# Computed sequence changes in a two-helix minibinder against an IrrE N-terminal-like domain

## The target and its site

The target was an IrrE N-terminal-like domain-containing protein, and the sequence used may be one domain of it. IrrE, which gives the domain its name, is best known as a regulator of radiation resistance in Deinococcus bacteria.

Target sequence: MKGLSHLEEEVKKIYTKINMLTPEAIDMELMAASLKIWLHFERRPSFVFCVNDSYSMVIDKRLNKKQQWEEFGHELCHVIKHYGNQFDMHELFRELQEYQANSFMYHFCVPSFMLQKLNLPSLQSEAIKLIGDTFNVTYSFAAARLEMFRRKSFAFALYENTLKHIN

The site combined helix, strand and loop residues. Its helical part included Ile18, Glu29, Leu30, Ala33 and Ser34, and its strands offered Trp38, Leu39, His40, Glu42, Phe49 and Val51. Asn19, Asp27 and Lys36 lay in loops. It was therefore a largely nonpolar surface with charged residues of both signs.

The binder was a 75-residue minibinder that met this surface with two helices.

Starting sequence: SKKEIKEILQIMLKLVQKYKKMLKRLQKRFKKDPTLKKDHGKVVDEQMKKAEKMEKKLKKLIKKVDKGGDFDDIF

This is the structural model for those sequences.
Amino acid sequence: MKGLSHLEEEVKKIYTKINMLTPEAIDMELMAASLKIWLHFERRPSFVFCVNDSYSMVIDKRLNKKQQWEEFGHELCHVIKHYGNQFDMHELFRELQEYQANSFMYHFCVPSFMLQKLNLPSLQSEAIKLIGDTFNVTYSFAAARLEMFRRKSFAFALYENTLKHIN
Amino acid sequence: SKKEIKEILQIMLKLVQKYKKMLKRLQKRFKKDPTLKKDHGKVVDEQMKKAEKMEKKLKKLIKKVDKGGDFDDIF
């Protein structure tokens, strides 16, 4: 993908700020601390809250490591966008925020600027496995993210081809 | 009730103490890795200071609950 969307640029800025520029550098506890997020692991559904200007994030300890990372990406959106008080929101606004958080989650856990540098195999199952293993996400998550990535790449290729034929 | 308030404060205190342990693990990693220390050391130290301050505040508030004190400055 040649250009980054606003979401993709926002994600890249976060990773650049904390100097985690490769998949191997990604470290959730270090990331949370560097973003000033008080990270906790408890046996309950994940959520965020703010006390005394300090954001806390609770990640569900019952989940496996890949699922915890995916949950971290989802909850991070709530911290960054200052959605903060999920209990006070009208139901329609809450649904919109969750949609935005899911979109953020996919792009944060598998950032476009890192994904672009991988040599993805042509076979879909192999590409999914590479993404899942590289970014420590579940294969179902990797499959969804790959579809998003390929749709943007395909749409951009069609746009360029259309421009070449306009005269 | 006082009992419910004290239980909430004790839960918060335990969370802060667990967070401090996580920060101490990071600080030990920084001693062995100068690049991590350069990139993250200052912010982790600042978060440790905030956690220590919060821990002291929570301990003080728990003692006030036991003595029947005023809760106006909890939040």
């Amino acid at each position: 993908m040649k250009g980054l969307s606003h979401l993709e640029e926002e994600v890249k800025k976060i990773y650049t700020k904390i100097n985690m520029l490769t998949p191997e550098a990604i470290d959730m506890e270090l990331m949370a601390a560097s973003l000033k997020i008080w990270l906790h692991f408890e046996r309950r559904p994940s959520f965020v809250f703010c006390v005394n200007d300090s954001y806390s994030m609770v990640i569900d300890k019952r989940l496996n490591k890949k699922q915890q990372w995916e949950e971290f990406g989802h909850e991070l959106c709530h911290v960054i966008k200052h959605y903060g008080n999920q209990f006070d929101m009208h139901e329609l606004f809450r649904e919109l925020q969750e949609y935005q958080a899911n979109s953020f989650m996919y792009h944060f856990c598998v950032p476009s600027f890192m994904l672009q540098k991988l040599n993805l195999p042509s076979l879909q199952s192999e590409a999914i496995k590479l993404i899942g293993d590289t970014f420590n996400v579940t294969y179902s998550f990797a499959a969804a993210r790959l579809e998003m990535f390929r749709r943007k790449s395909f749409a951009f290729a069609l746009y360029e081809n259309t421009l070449k034929h306009i005269n | 009730s006082k009992k419910e308030i004290k239980e909430i404060l004790q839960i918060m205190l335990k969370l802060v103490q667990k967070y401090k342990k996580m920060l101490k693990r990071l600080q030990k990693r920084f001693k062995k890795d100068p690049t991590l220390k350069k990139d993250h050391g200052k912010v982790v130290d600042e978060q440790m200071k905030k956690a220590e301050k919060m821990e002291k505040k929570l301990k003080k508030l728990i003692k006030k609950v036991d003595k029947g004190g005023d809760f106006d400055d909890i939040f």

In the starting model, binder Lys18, Arg25 and Arg29 formed salt bridges with target Glu42, Glu29 and Asp27, in that order. Binder Tyr19, Ala51 and Met54 lay against target Trp38, while binder Leu26 and Phe30 covered target Leu30. Nothing was measured in a laboratory: the structures were computed, and each effect was judged from a prediction model's view of the interface. Each design was compared with the parent sequence, meaning the best sequence up to that point.

## The outer strands and the binder's tail

The first design carried K14Y+M22R+H40F, with two mutations on helix 1 and one on helix 2. Predicted binding was weaker than for the parent sequence, which stayed as it was. Lys14 had made no steady contact, and Tyr14 only grazed target Glu42. Met22 had rested on target Glu29 and Leu39; Arg22 instead formed a salt bridge with Glu29 and a hydrogen bond to the backbone of Leu39. However, binder Arg25 lost its own salt bridge with Glu29, so the new charge may have replaced an existing pairing more than it added one. Phe40 kept contact with target Leu30 and Ser34 and reached Met20, but lost the histidine's hydrogen bond to Ser34. The three effects could not be separated.

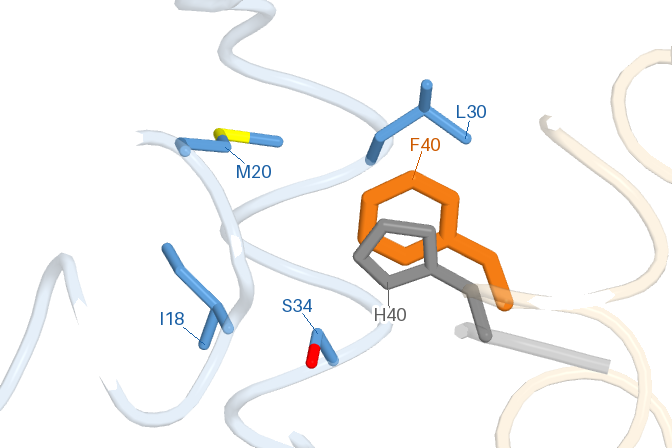
Close-up of H40F, with the old side chain in gray, the new one in orange and target residues Ile18, Met20, Leu30 and Ser34 in blue. Throughout, dashed lines are the polar contacts of just the one model drawn; the description keeps to bonds found in a majority of the models.

The next design tested M12L, near the start of helix 1. Predicted binding was stronger, and Leu12 was carried forward. Met12 had no steady target contact, whereas Leu12 settled against target Phe49. A nonpolar side chain suits an aromatic neighbor, although methionine is nonpolar too, so the gain probably reflected a better fit.

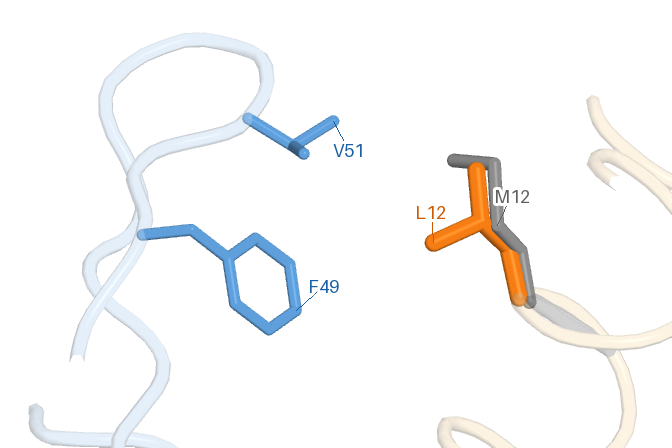
Close-up of M12L beside target residues Phe49 and Val51.

D72K then reversed a charge in the loop near the binder's C-terminal end. Predicted binding was again stronger, and Lys72 joined the parent sequence. Neither Asp72 nor Lys72 made a steady contact with the target, so the modelled contacts do not explain the gain.

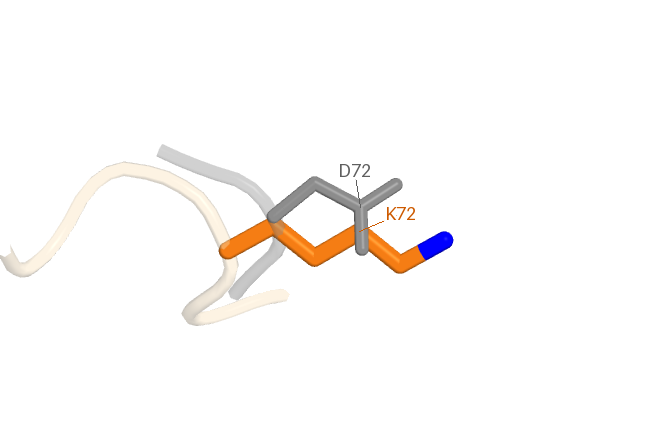
Close-up of D72K, with no target residue close enough to be drawn.

## The helical patch around Leu30

L26Y changed a helix 1 residue facing target Leu30. The design was predicted to bind more weakly, and Leu26 was retained. The leucine had rested on Leu30 alone. Tyr26 kept that contact, added others with target Asp27 and Glu29, and formed a hydrogen bond to Asp27. The longer contact list did not bring a predicted gain; perhaps the larger, more polar side chain was a poorer match for this spot, but the contacts alone do not show why.

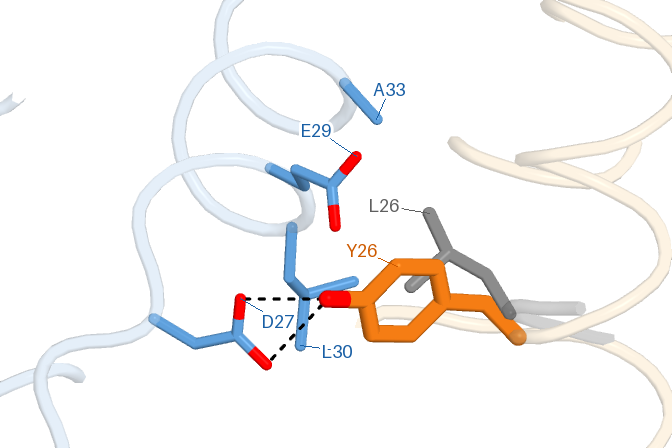
Close-up of L26Y beside target residues Asp27, Glu29, Leu30 and Ala33.

H40F, now tested alone, replaced a helix 2 histidine with a nonpolar ring. Predicted binding was much weaker, so His40 stayed. The histidine had touched target Ile18 and Leu30 and formed a hydrogen bond to Ser34. Phe40 packed against Met20, Leu30 and Ser34 but could not form a side-chain hydrogen bond, a likely part of the cost. Elsewhere, binder Val43 lost its contact with target Lys36, and binder Gln47 lost a hydrogen bond to Trp38. New contacts from binder Val16 to Trp38 and from binder Leu36 to Leu30 did not make up for this.

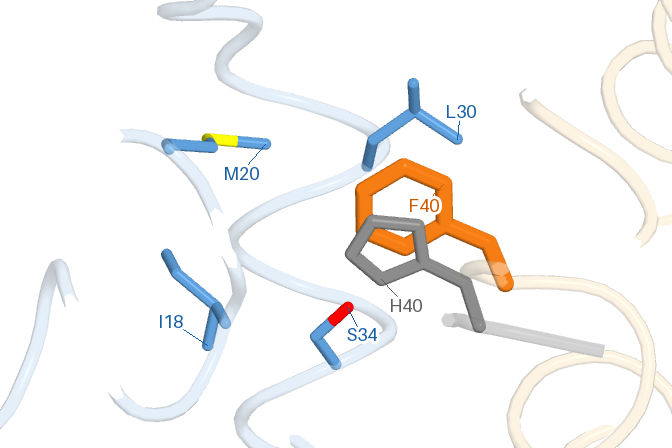
Close-up of H40F in the later parent sequence, beside target residues Ile18, Met20, Leu30 and Ser34.

H40D placed a small, negatively charged side chain at the same position. This design, too, had much weaker predicted binding, and the parent sequence was unchanged. Asp40 could not be placed with confidence, so its contacts cannot be read. A likely reason for the loss is that aspartate offers little nonpolar surface to Ile18 and Leu30.

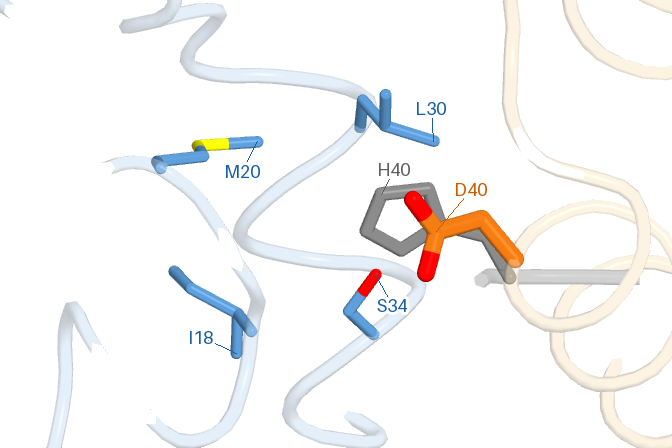
Close-up of H40D beside target residues Ile18, Met20, Leu30 and Ser34.

## Around Lys36 and Trp38

K18E+V43A+Q47I combined a charge reversal on helix 1 with two changes on helix 2. Predicted binding was much weaker, and none of the three was kept. Lys18 had formed a salt bridge with target Glu42; Glu18 made no steady contact, as expected when two negative charges face each other. Val43 had covered target Ser34 and Lys36, while the smaller Ala43 only brushed Ala33 and Ser34. Ile47 still lay on Lys36 and Trp38 but lost the glutamine's hydrogen bond to Trp38. Binder Tyr19 gained a hydrogen bond to the backbone of Ile37, yet the design as a whole fared badly, and the loss cannot be assigned to one mutation.

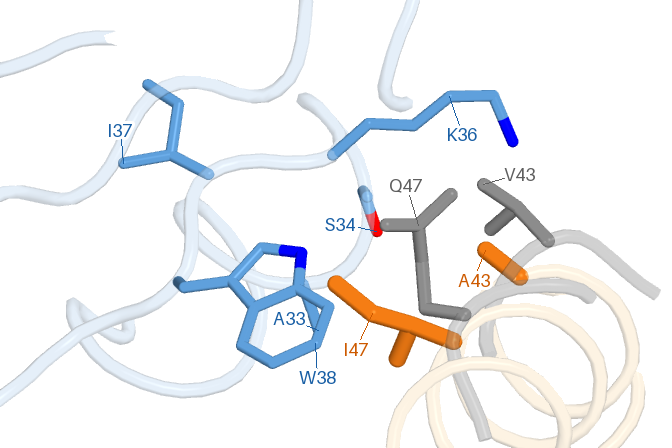
Close-up of Q47I and V43A beside target residues Ala33, Ser34, Lys36, Ile37 and Trp38.

Q47M tested a different nonpolar side chain at position 47, this time alone. Predicted binding was essentially unchanged, and the parent sequence kept Gln47. Met47 maintained the contacts with target Lys36 and Trp38 but gave up the hydrogen bond to Trp38. Binder Glu46, meanwhile, gained a salt bridge with Lys36, which may have offset that loss.

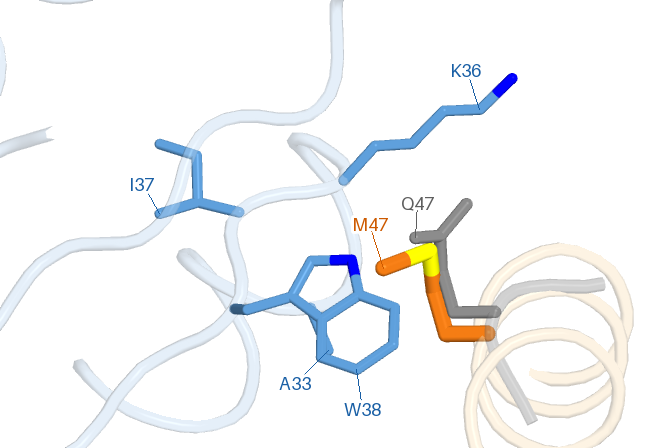
Close-up of Q47M beside target residues Ala33, Lys36, Ile37 and Trp38.

K50W put a large aromatic side chain on helix 2, where Lys50 had made only slight contact with target Trp38. Predicted binding fell sharply, and Lys50 remained. Trp50 had no reliable position in the model, so no new contact can be described; its bulk may have been hard to accommodate.

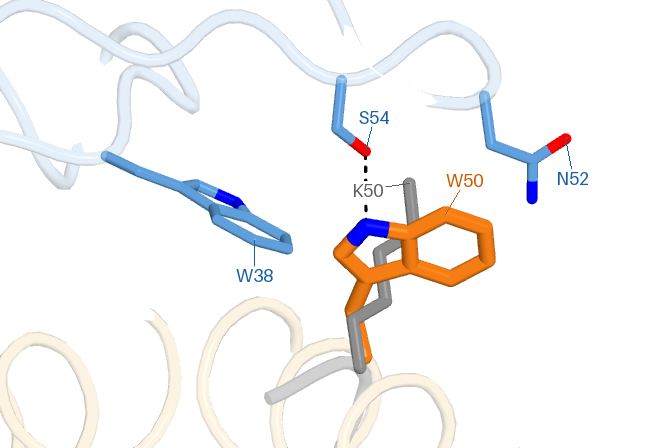
Close-up of K50W beside target residues Trp38, Asn52 and Ser54.

V16A+Y19Q+D39S altered two helix 1 residues and one at the helix 2 end of the interface. This design had much weaker predicted binding and was not carried forward. Ala16 and Gln19 both still touched target Trp38, and Ser39 kept a hydrogen bond to Asn19 while losing the aspartate's packing there. Binder Leu15 lost its contact with Glu42, and binder Gln47 its hydrogen bond to Trp38. Replacing the aromatic ring of Tyr19 beside Trp38 may have contributed, but the combination does not isolate it.

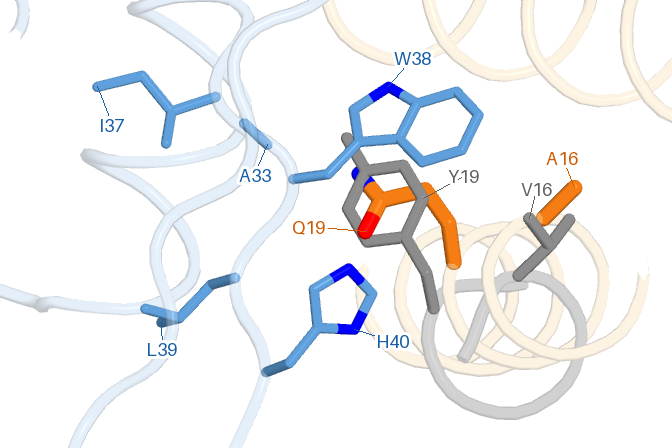
Close-up of Y19Q and V16A beside target residues Ala33, Ile37, Trp38, Leu39 and His40.

## Across both binder helices

L12G+L26Y+D39F joined changes at opposite ends of helix 1 to one on helix 2. Predicted binding was weaker, and the parent sequence stood. Gly12 has no side chain to cover target Phe49, so the leucine's contact disappeared. Tyr26 repeated its earlier contacts with Asp27, Glu29 and Leu30. Phe39 still lay on Asn19 but lost the aspartate's hydrogen bond to it. L26Y had already weakened predicted binding alone; the shares of the other two remain unknown.

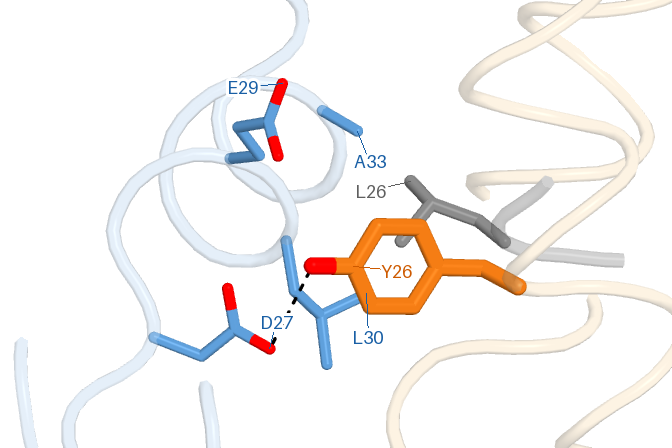
Close-up of L26Y in the combined design, beside target residues Asp27, Glu29, Leu30 and Ala33.

H40Y+Q47M+M54R changed three positions along helix 2. Predicted binding was stronger, and all three mutations entered the parent sequence. His40 had touched Ile18 and Leu30 and bonded to Ser34. Tyr40 instead formed hydrogen bonds to the backbone of target Ile18 and Asn19 while resting on Met20 and Leu30. Met47 again lay on Lys36 and Trp38. Met54 had covered Trp38 and Asn52; Arg54 covered Trp38 and Val51 and formed a hydrogen bond to the backbone of Val51. Since Q47M alone had made no difference, the gain probably depended on H40Y, M54R or the combination. Tyrosine and arginine can both pair nonpolar contact with hydrogen bonding, which may be why they suited this surface.

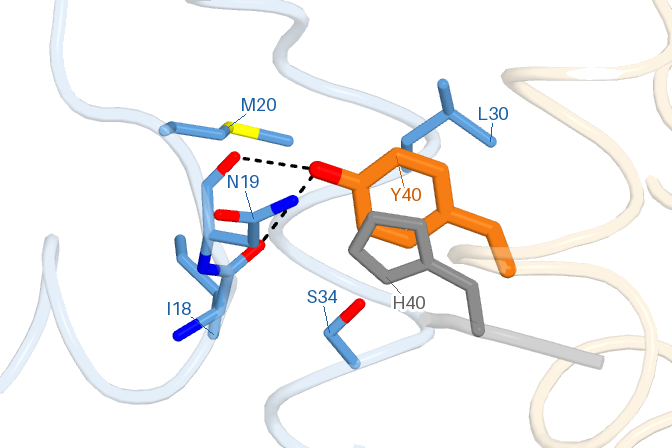
Close-up of H40Y beside target residues Ile18, Asn19, Met20, Leu30 and Ser34.

## The Asp27 loop and the interface edges

R29F replaced a positively charged helix 1 residue with a neutral ring. Predicted binding was much weaker, and Arg29 was retained. The arginine had formed a salt bridge with target Asp27. Phe29 could not be placed confidently, and it carries no charge to pair with the aspartate, a probable reason for the loss.

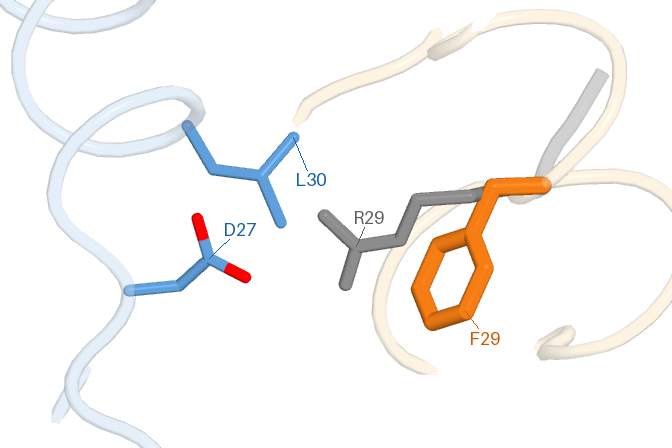
Close-up of R29F, laid onto the parent pose, beside target residues Asp27 and Leu30.

V16A shortened a helix 1 side chain at the edge of target Trp38. On its own it left predicted binding about the same, and Val16 stayed. Both side chains made only slight contact with Trp38, so the difference in size probably mattered little.

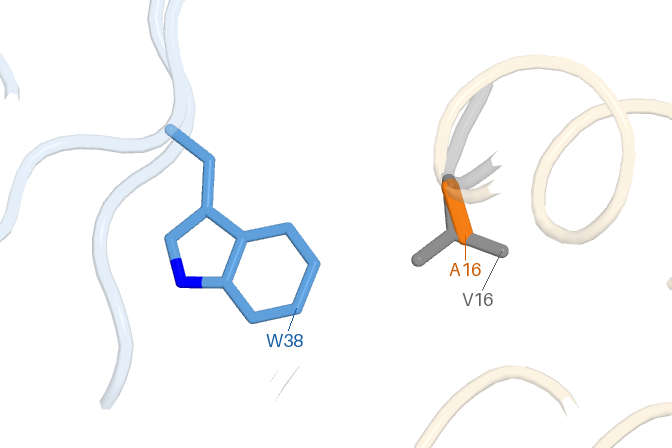
Close-up of V16A beside target residue Trp38.

F75W exchanged one aromatic residue for a larger one at the binder's last position. There was no clear change in predicted binding, and Phe75 was kept. Phe75 had grazed target Val51 and Asn52, whereas Trp75 lay more firmly on Val51. That firmer contact brought no evident benefit, perhaps because both residues offer a similar aromatic surface.

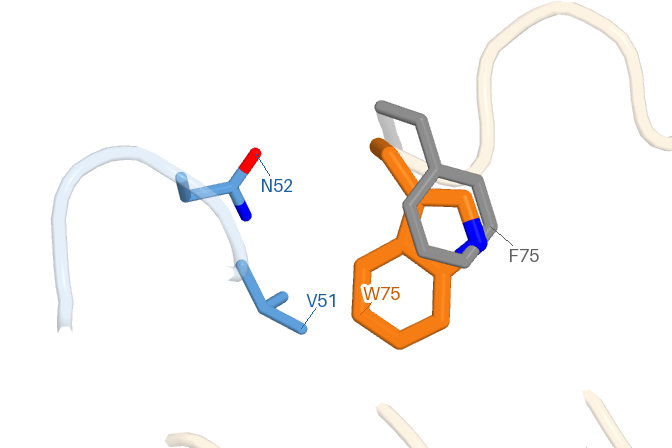
Close-up of F75W beside target residues Val51 and Asn52.

R29E returned to the position facing Asp27, now with the charge reversed. Predicted binding was much weaker, and Arg29 remained in place. Glu29 of the binder made no steady contact. The salt bridge was gone, and repulsion between two negative charges is a likely cause.

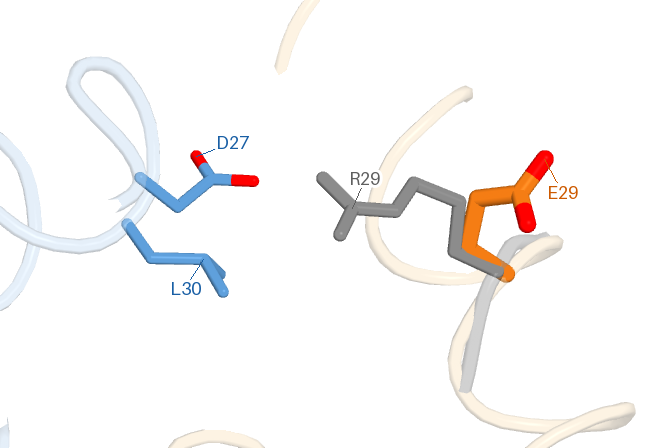
Close-up of R29E beside target residues Asp27 and Leu30.

## The best design

The best design overall carried M12L+D72K+H40Y+Q47M+M54R, and its predicted binding was much stronger than that of the starting sequence.

Final sequence: SKKEIKEILQILLKLVQKYKKMLKRLQKRFKKDPTLKKDYGKVVDEMMKKAEKREKKLKKLIKKVDKGGDFKDIF

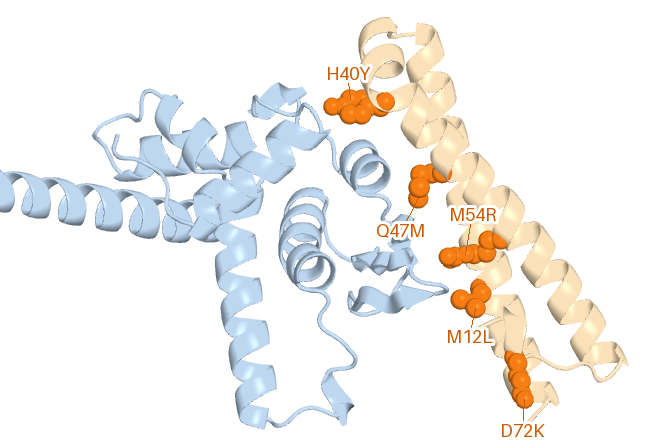
The whole final complex, with the target in pale blue, the binder in pale orange and the side chains that differ from the start as orange spheres.

## What this target wants from a binder

The predictions favored a positive charge opposite target Asp27. Arg29 filled that role, and both a neutral ring and a negative charge there were costly. Lys18 appeared to play a similar part opposite Glu42, although its reversal was tested only alongside other mutations.

Position 40 called for a side chain combining nonpolar surface with hydrogen bonding. Histidine served, and tyrosine was part of the best design, while phenylalanine and aspartate alone each weakened predicted binding greatly. Leucine was favored over tyrosine at position 26, beside Leu30, and over methionine at position 12, near Phe49.

Around Trp38, the evidence supported keeping Tyr19 and avoiding tryptophan at position 50, though Tyr19 was never tested alone. Position 47 accepted glutamine or methionine equally well, and Arg54 was promising but unproven by itself. Small changes at positions 16 and 75 mattered little. The benefit of Lys72 remains unexplained by contacts, a reminder that a longer contact list and a better prediction need not go together.